The target is a bacterial STAS-like domain-containing protein.

Target sequence: MTNMGEPFKINIFNVINSPFCIAPEDGHKIYELIVGALKEDKPVQLSFLNITMVITAFLNEAIGVLYKDFTPEMIDKIEYLDVSEDLRESFDASLDKVKSGAPIYYRHQQELDESTENILGE

Starting binder: MSEEEEVREIVRELLEEGIKNGASLEALEEMAEYFFAARARRGITGISFEDLIEIFRKGLEEALK

The predicted pose of the binder on its target:
């Protein structure tokens, strides 16, 4: 049996200093923290305490990009905490879009990158 | 996809979701200003400040239509 360490809890508001999960650049900050935790096999908890807005552009960069290097099984273990009632419907819809689209998008993008490298050259 | 196209799409989503969530115009402006500031801190955008304002104005007109 593994003696797993404490979960890695990410308080998004404290990382991005904003109640707005809208900028992909902030999503990338969250992505980097998640990657570090996943590489160490730590459970990940994302807290949306004090967050008042979330859009797919943010979630694509924070979560969707994970599908490039991690399995859906690993990504689906991420816990999403403290999502307010006012935000619940929008958050659930946005996350569902990311989880359904990102695996397909990154497979297709990989195929395009291989073709584009041949066309663009330099 | 160009950076300008990416910015237009993000602004569109921001405005649509903000309006659906009942955000005031002031809240929409605050969120857009935050996004533009975050983009500017990267230092790699080729989009002028005037173009960013126009993207917001056009997106708002479309979202309110």
């Amino acid at each position: 049996m593994t003696n797993m360490g404490e979960p890695f809890k990410i308080n998004i508001f404290n990382v991005i200093n904003s109640p707005f999960c809208i900028a992909p650049e902030d999503g990338h900050k969250i992505y980097e923290l998640i990657v570090g935790a996943l590489k160490e096999d730590k459970p990940v908890q994302l807290s949306f305490l004090n967050i008042t807005m979330v859009i797919t552009a943010f979630l694509n960069e924070a979560i969707g990009v994970l599908y490039k290097d991690f399995t859906p099984e690993m990504i689906d273990k991420i816990e999403y905490l403290d999502v307010s009632e006012d935000l619940r419907e929008s958050f659930d819809a946005s996350l569902d879009k990311v989880k359904s689209g990102a695996p397909i998008y990154y497979r297709h993008q990989q195929e395009l990158d291989e073709s584009t490298e041949n066309i663009l050259g330099e | 996809m160009s950076e300008e196209e990416e910015v237009r799409e993000i602004v569109r989503e921001l405005l649509e979701e903000g309006i659906k969530n009942g955000a005031s115009l002031e809240a929409l402006e605050e969120m857009a200003e935050y996004f533009f500031a975050a983009r500017a801190r990267r230092g790699i955008t080729g989009i002028s400040f005037e173009d960013l304002i126009e993207i917001f104005r056009k997106g708002l007109e479309e979202a309110l239509k």

All structures and effects on binding described here are computed predictions, not laboratory measurements.

## Mutant 1: Glu6Asp and Ile10Glu

Both mutations lie in the binder's first helix, where Glu6 grazes the target's Pro24 and Ile10 packs against the target's Pro24 and Ala57. The mutant ranks far lower than the starting design, which remains the parent sequence. No reliable pose emerges. Placing a carboxylate against nonpolar side chains is probably costly, though Asp6 may also contribute.

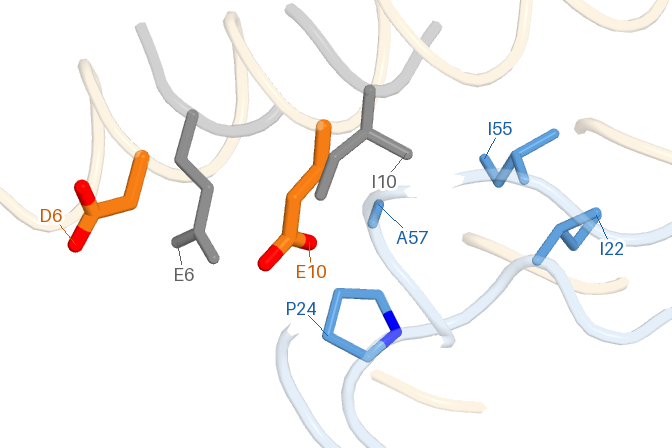
Ile10Glu and Glu6Asp are overlaid on the parent's pose near target Ile22, Pro24, Ile55 and Ala57, with old side chains gray, new ones orange and target residues blue. Here and below, any dashes link polar atoms that lie close in one sampled model; the text goes by what most predictions agree on, which may be fewer bonds.

## Mutant 2: Leu14Ile

Leu14, in the binder's first helix, rests on the target's Ile22. With isoleucine here, predicted affinity rises sharply, and this mutant becomes the parent sequence. Ile14 touches the same partner, so the contacts alone do not explain the gain. Branching closer to the backbone may give a snugger fit.

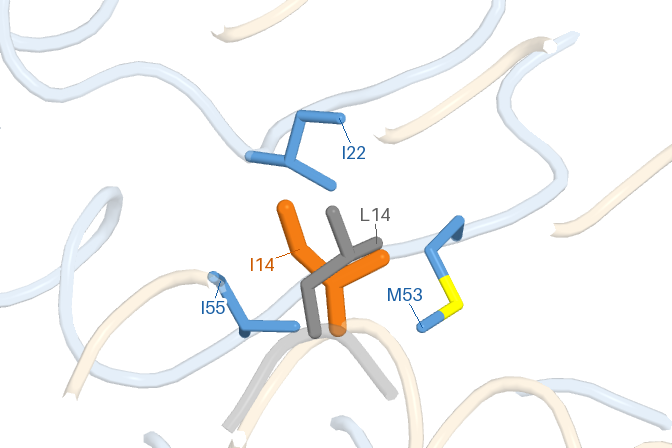
Leu14Ile is shown with target Ile22, Met53 and Ile55.

## Mutant 3: Ile10Leu and Ala38Val

The binder's Ile10 covers target Pro24 and Ala57, while Ala38 in the second helix only brushes target Ala23 and Glu25. The pair is computed to be strongly unfavorable. Val38 packs on Ala23, but Leu10 keeps only Pro24 and the pose shifts. The binder also loses Phe35's contact with Pro24 and Arg42's salt bridge to Glu25. Either mutation could be disturbing how the helices sit.

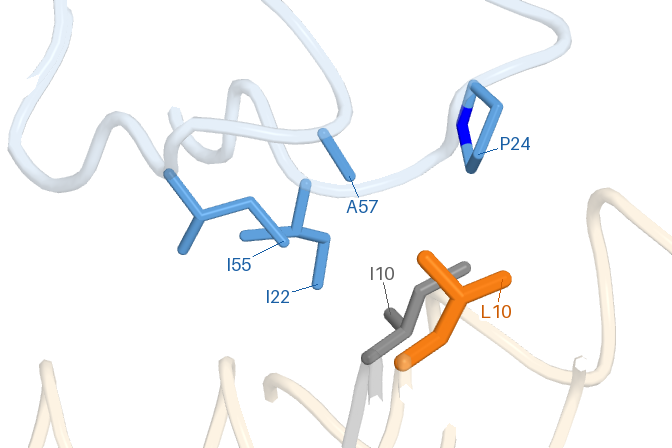
Ile10Leu is shown with target Ile22, Pro24, Ile55 and Ala57.

## Mutant 4: Arg39Gln and Arg42Lys

Both arginines of the binder's second helix form salt bridges with target Glu25, and Arg42 also packs against it. This mutant scores far below the parent sequence and has no dependable pose. Glutamine removes a charge and lysine changes the reach and shape of another, which may leave Glu25 poorly matched.

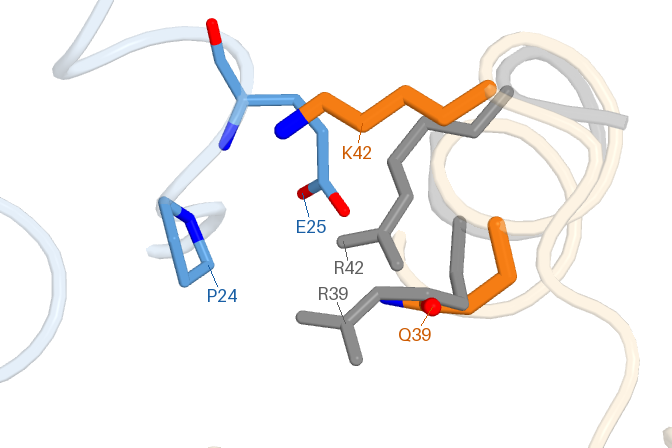
Arg42Lys and Arg39Gln are overlaid on the parent's pose beside target Pro24 and Glu25.

## Mutant 5: Glu13Trp and Glu30Leu

Glu13, in the binder's first helix, packs on target Ile55 and Thr56 and hydrogen-bonds to the Thr56 side chain and the backbone of Thr56 and Ala57. Glu30, in the second helix, lies against target Phe20. The result is a much poorer predicted binder that cannot be placed with confidence. Tryptophan cannot accept hydrogen bonds as a carboxylate does, a plausible cause, although Leu30 is not tested alone.

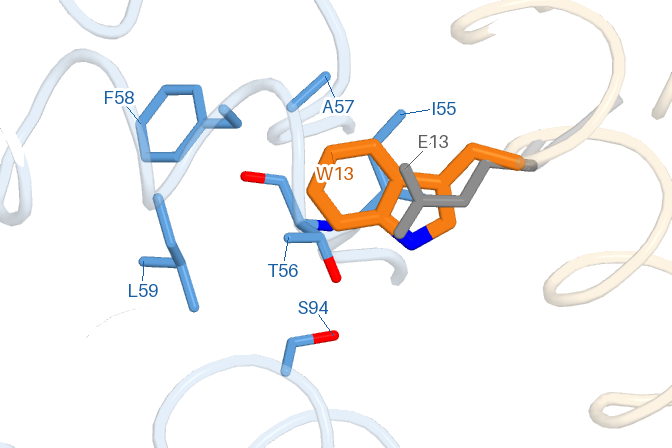
Glu13Trp is overlaid on the parent's pose near target Ile55, Thr56, Ala57 and Phe58.

## Mutant 6: Leu25Glu and Glu30Arg

In the binder's second helix, Leu25 has no lasting contact with the target, and Glu30 leans on target Phe20. Predicted affinity falls, so the parent sequence stays. Neither new residue holds a steady contact, and the binder's Tyr34 also leaves Phe20. Uncovering that aromatic ring may account for the drop, though Glu25 could affect the binder's own fold.

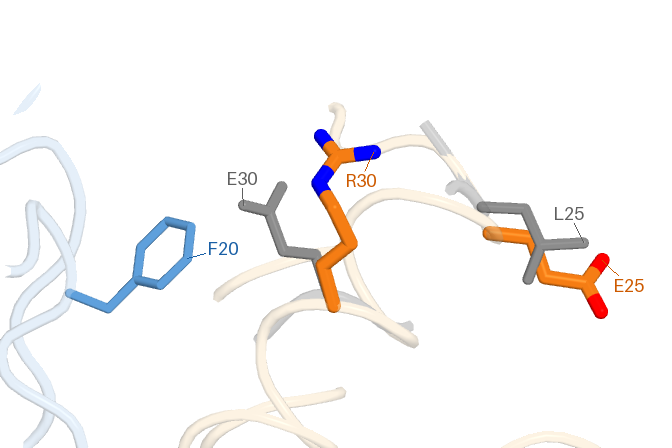
Glu30Arg and Leu25Glu are shown with target Phe20.

## Mutant 7: Ile10Val and Gly18Asn

The binder's Ile10 meets target Pro24 and Ala57, and Gly18, further along the same helix, just reaches target Met53. The mutant ranks well below the parent sequence. Asn18 packs on Met53, but the shorter Val10 loses Ala57. The binder's Phe35 also leaves Pro24, and Arg42 loses its salt bridge to Glu25. The resemblance to mutant 3 points toward position 10 without proving it responsible.

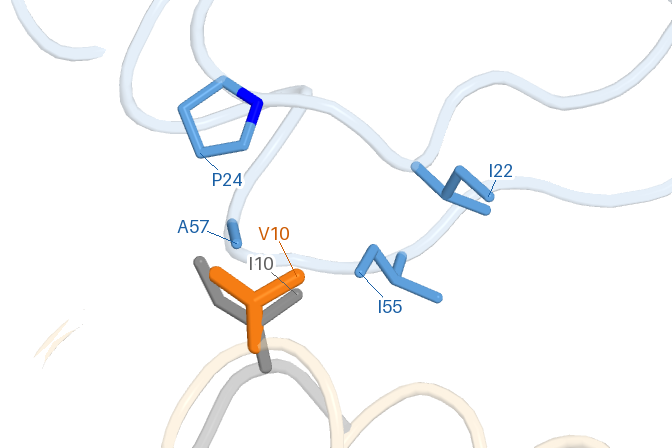
Ile10Val is shown with target Ile22, Pro24, Ile55 and Ala57.

## Mutant 8: Ile10Asn

Here the binder's Ile10, which packs on target Pro24 and Ala57, changes alone. Predicted affinity falls steeply. Asn10 only skims target Pro24, Ile55 and Ala57. Elsewhere, the binder's Ile14 gains Ile55, Arg42 loses its salt bridge to Glu25, and Arg41 pairs with target Asp26 while nearing the like-charged Lys29. A small polar amide appears to be a poor substitute for hydrophobic packing here.

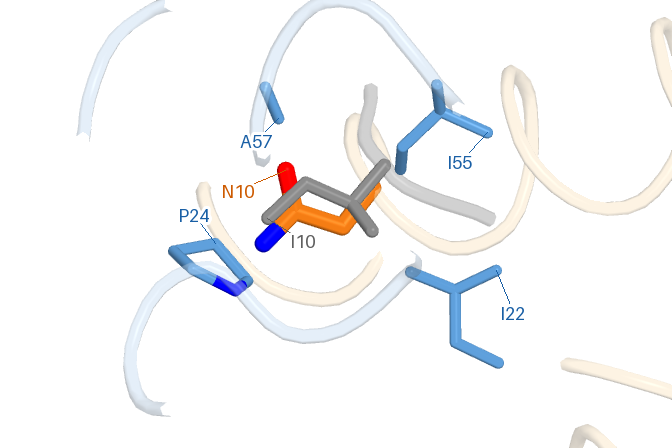
Ile10Asn is shown with target Ile22, Pro24, Ile55 and Ala57.

## Mutant 9: Glu13Asp

The binder's Glu13 lies along target Ile55 and hydrogen-bonds to Thr56 and Ala57. Shortening it by one carbon is computed to be highly unfavorable. Asp13 keeps the Ile55 contact but none of the hydrogen bonds, and the binder's Phe35 slips off target Ala23. Since the charge is unchanged, reach is probably what matters.

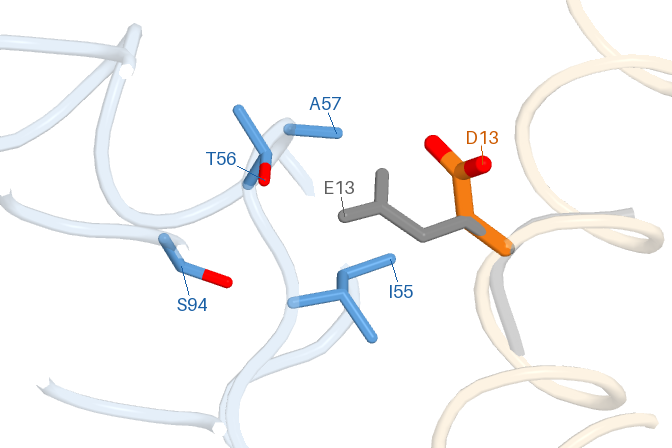
Glu13Asp is shown with target Ile55, Thr56, Ala57 and Ser94.

## Mutant 10: Glu13Asn and Phe35Tyr

The binder's Glu13 supplies the hydrogen bonds to target Thr56 and Ala57, while Phe35 in the second helix covers target Ala23 and Pro24. This combination scores far below the parent sequence, with no trustworthy pose. Asparagine is as short as aspartate and also uncharged, so it likely misses the same bonds. The effect of the tyrosine hydroxyl cannot be separated out.

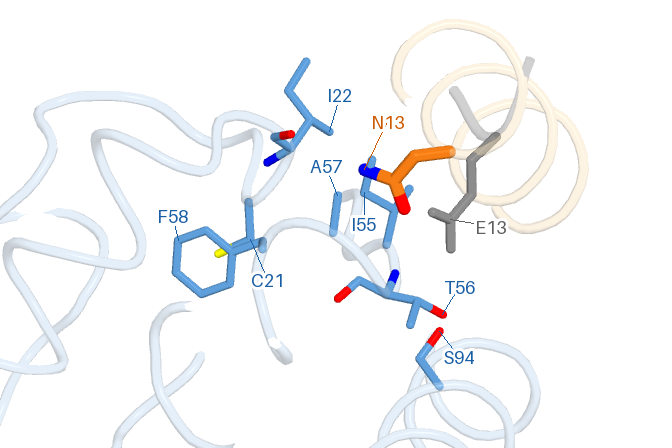
Glu13Asn is overlaid on the parent's pose near target Ile55, Thr56 and Ala57.

## Mutant 11: Asn21Met and Arg42His

Asn21, late in the binder's first helix, lightly touches target Thr52, Met53, Asp86 and Ser90. The binder's Arg42 packs and forms a salt bridge with target Glu25. The mutant is a better predicted binder and becomes the parent sequence.

Met21 packs on target Leu87. His42 still lies against Glu25, now joined by the binder's Ile44, but the salt bridges from both positions 39 and 42 disappear. Those bridges are evidently dispensable in this setting. The new hydrophobic contact may drive the gain, though neither mutation is isolated.

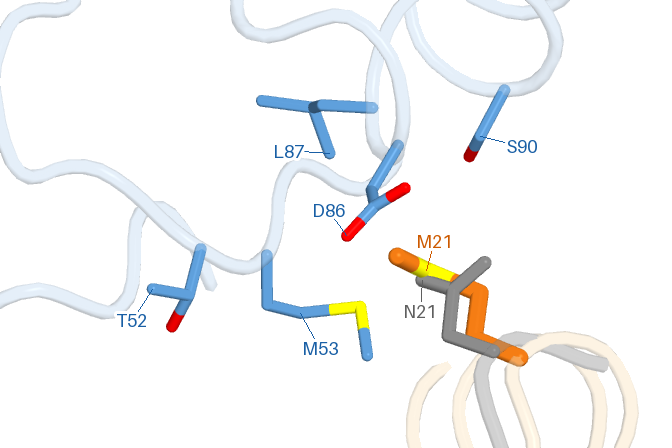
Asn21Met is shown with target Thr52, Met53, Asp86, Leu87 and Ser90.

## Mutant 12: Ile10Trp and Met21Val

The binder's Ile10 sits on target Pro24 and Ala57, and Met21 on target Leu87. The mutant ranks far lower than the parent sequence. Trp10 spreads across target Ile22, Ala23, Pro24, Ile55 and Ala57, while Val21 makes no steady contact. The binder's Tyr34, Phe35 and Ile44 lose Phe20, Ala23 and Glu25 respectively, and Arg41 approaches the target's positive Lys29. The large ring may displace the second helix, and losing Leu87 may add to the cost.

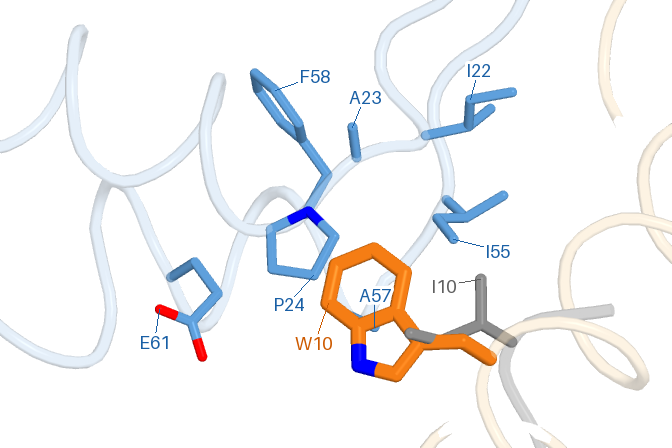
Ile10Trp is shown with target Ile22, Ala23, Pro24, Ile55 and Ala57.

## Mutant 13: Ile10Leu and Ile44Phe

The binder's Ile10 contacts target Pro24 and Ala57, and Ile44, in a loop, contacts target Glu25. The outcome is a poorer predicted binder. Phe44 retains Glu25, but Leu10 again misses Ala57. Other binder residues gain contacts, Ile14 with Ile55, Met21 with Ser90 and Arg39 through a salt bridge to Glu25, yet these do not compensate. The recurring pattern suggests that position 10 depends on shape as well as hydrophobicity.

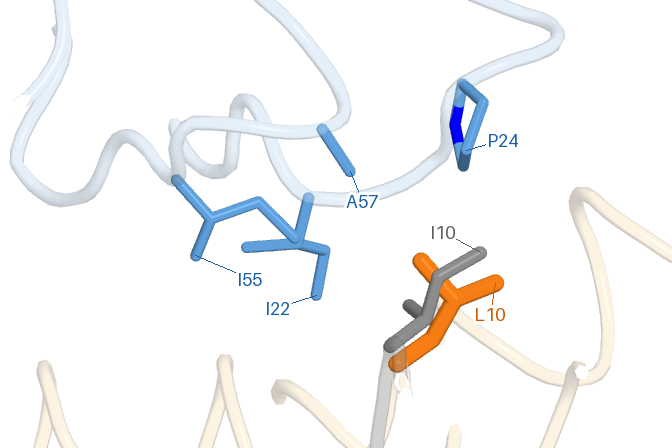
Ile10Leu is shown with target Ile22, Pro24, Ile55 and Ala57.

## Mutant 14: Glu17Gly and Phe35Ala

Glu17, in the binder's first helix, packs on target Met53 and Ile55 and hydrogen-bonds to Ser90. The binder's Phe35 covers target Ala23 and Pro24. Predicted affinity drops heavily, and the pose becomes uncertain. Both mutations strip away interface surface, and glycine also tends to weaken helices, so either could be responsible.

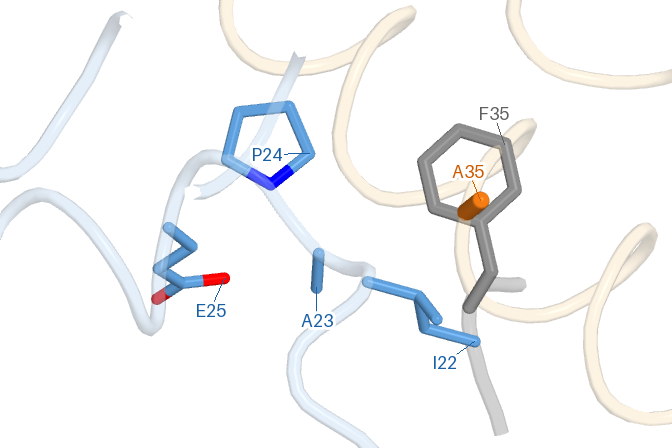
Phe35Ala is overlaid near target Ile22, Ala23, Pro24 and Glu25.

## Mutant 15: Ala38Phe

The binder's Ala38 makes only glancing contact with target Ala23 and Glu25. Phenylalanine here is computed to be very unfavorable, and no convincing pose is found. The space beside these target residues is probably too small for an aromatic ring.

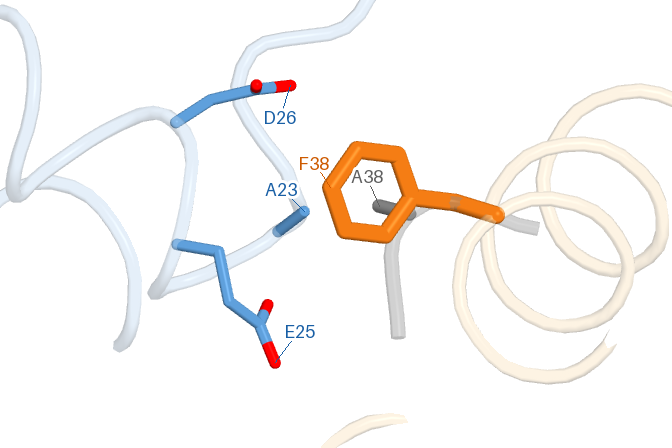
Ala38Phe is shown near target Ala23, Glu25 and Asp26.

## Mutant 16: Ala38Val and Ile44Ser

The binder's Ala38 sits at the edge of contact with target Ala23 and Glu25, and its loop residue Ile44 packs on Glu25. This mutant scores above the parent sequence and replaces it. Val38 packs on both Ala23 and Glu25. Ser44 has no stable contact, while the binder's Arg39 packs against Glu25 and regains its salt bridge.

Valine plausibly fills a gap that phenylalanine overfills, though Ser44 may help by making room for Arg39. Val38 also appeared in mutant 3, which suggests that Leu10 or the different background caused that loss.

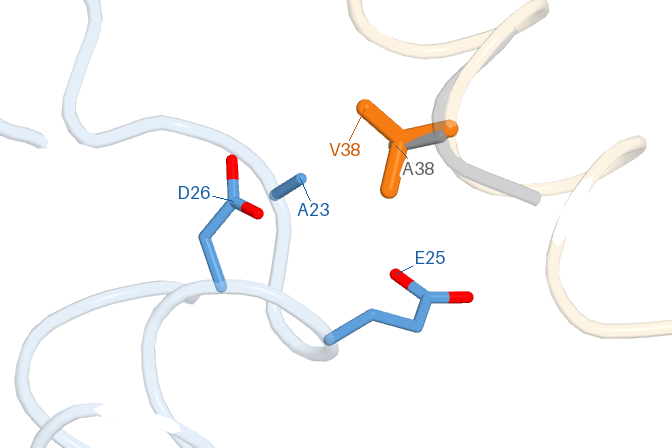
Ala38Val is shown with target Ala23, Glu25 and Asp26.

## Mutant 17: Glu17Thr and Arg39Pro

The binder's Glu17 lies on target Met53 and Ile55 and hydrogen-bonds to Ser90, while Arg39 packs and pairs with target Glu25. The mutant ranks far lower, has no credible pose and is not carried forward. Threonine may be too short to reach Ser90, and proline removes a charge and likely distorts the second helix.

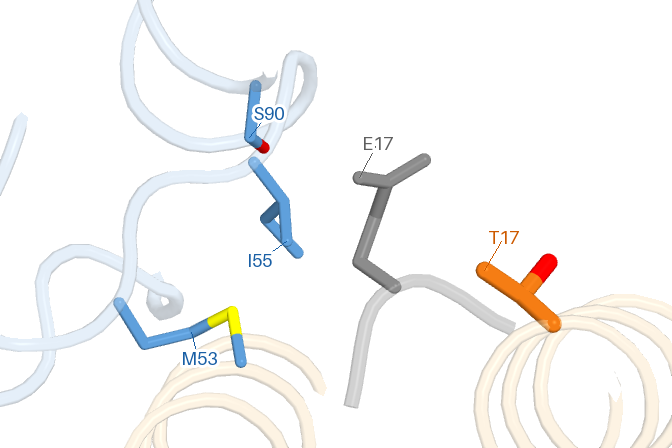
Glu17Thr is overlaid on the parent's pose near target Met53, Ile55 and Ser90.

## What the predictions favor

The best design is mutant 16, which carries Leu14Ile, Asn21Met, Ala38Val, Arg42His and Ile44Ser. It ranks far above the starting design and has a confidently predicted interface.

Final binder: MSEEEEVREIVREILEEGIKMGASLEALEEMAEYFFAVRARHGSTGISFEDLIEIFRKGLEEALK

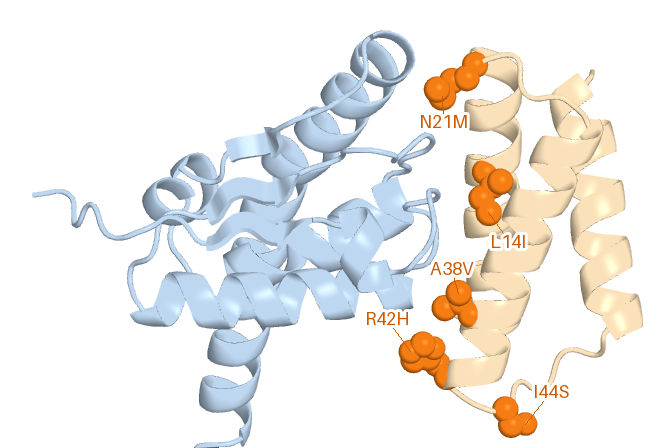
The final complex shows the target in pale blue and the binder in pale orange, with side chains that differ from the start as orange spheres.

On the binder's first helix, the predictions favor closely fitted hydrophobic side chains: Ile10 against target Pro24 and Ala57, and Ile14 against Ile22. Position 13 favors glutamate, long enough to hydrogen-bond to Thr56 and Ala57. These three positions are supported by single mutations. Paired mutations suggest keeping Glu17 for target Met53, Ile55 and Ser90, and a long nonpolar residue such as Met21 for Leu87.

On the second helix, the binder's Glu30, Met31 and Tyr34 cover target Phe20, with Tyr34 also hydrogen-bonding to Asp26, and Phe35 lies on Ile22 and Ala23. Position 38 appears to suit a modest hydrophobic residue such as valine. Target Glu25 accepts more than one arrangement, and in the best design it meets Val38, Arg39 and His42.

The predictions argue against polar, bulky or differently shaped replacements for Ile10, shortening Glu13, and an aromatic ring at position 38. Less directly, they discourage uncovering target Phe20, trimming binder Glu17 or Phe35, and putting glycine or proline at the helical contact positions. Throughout, they favor an accurate fit over simply touching more of the target.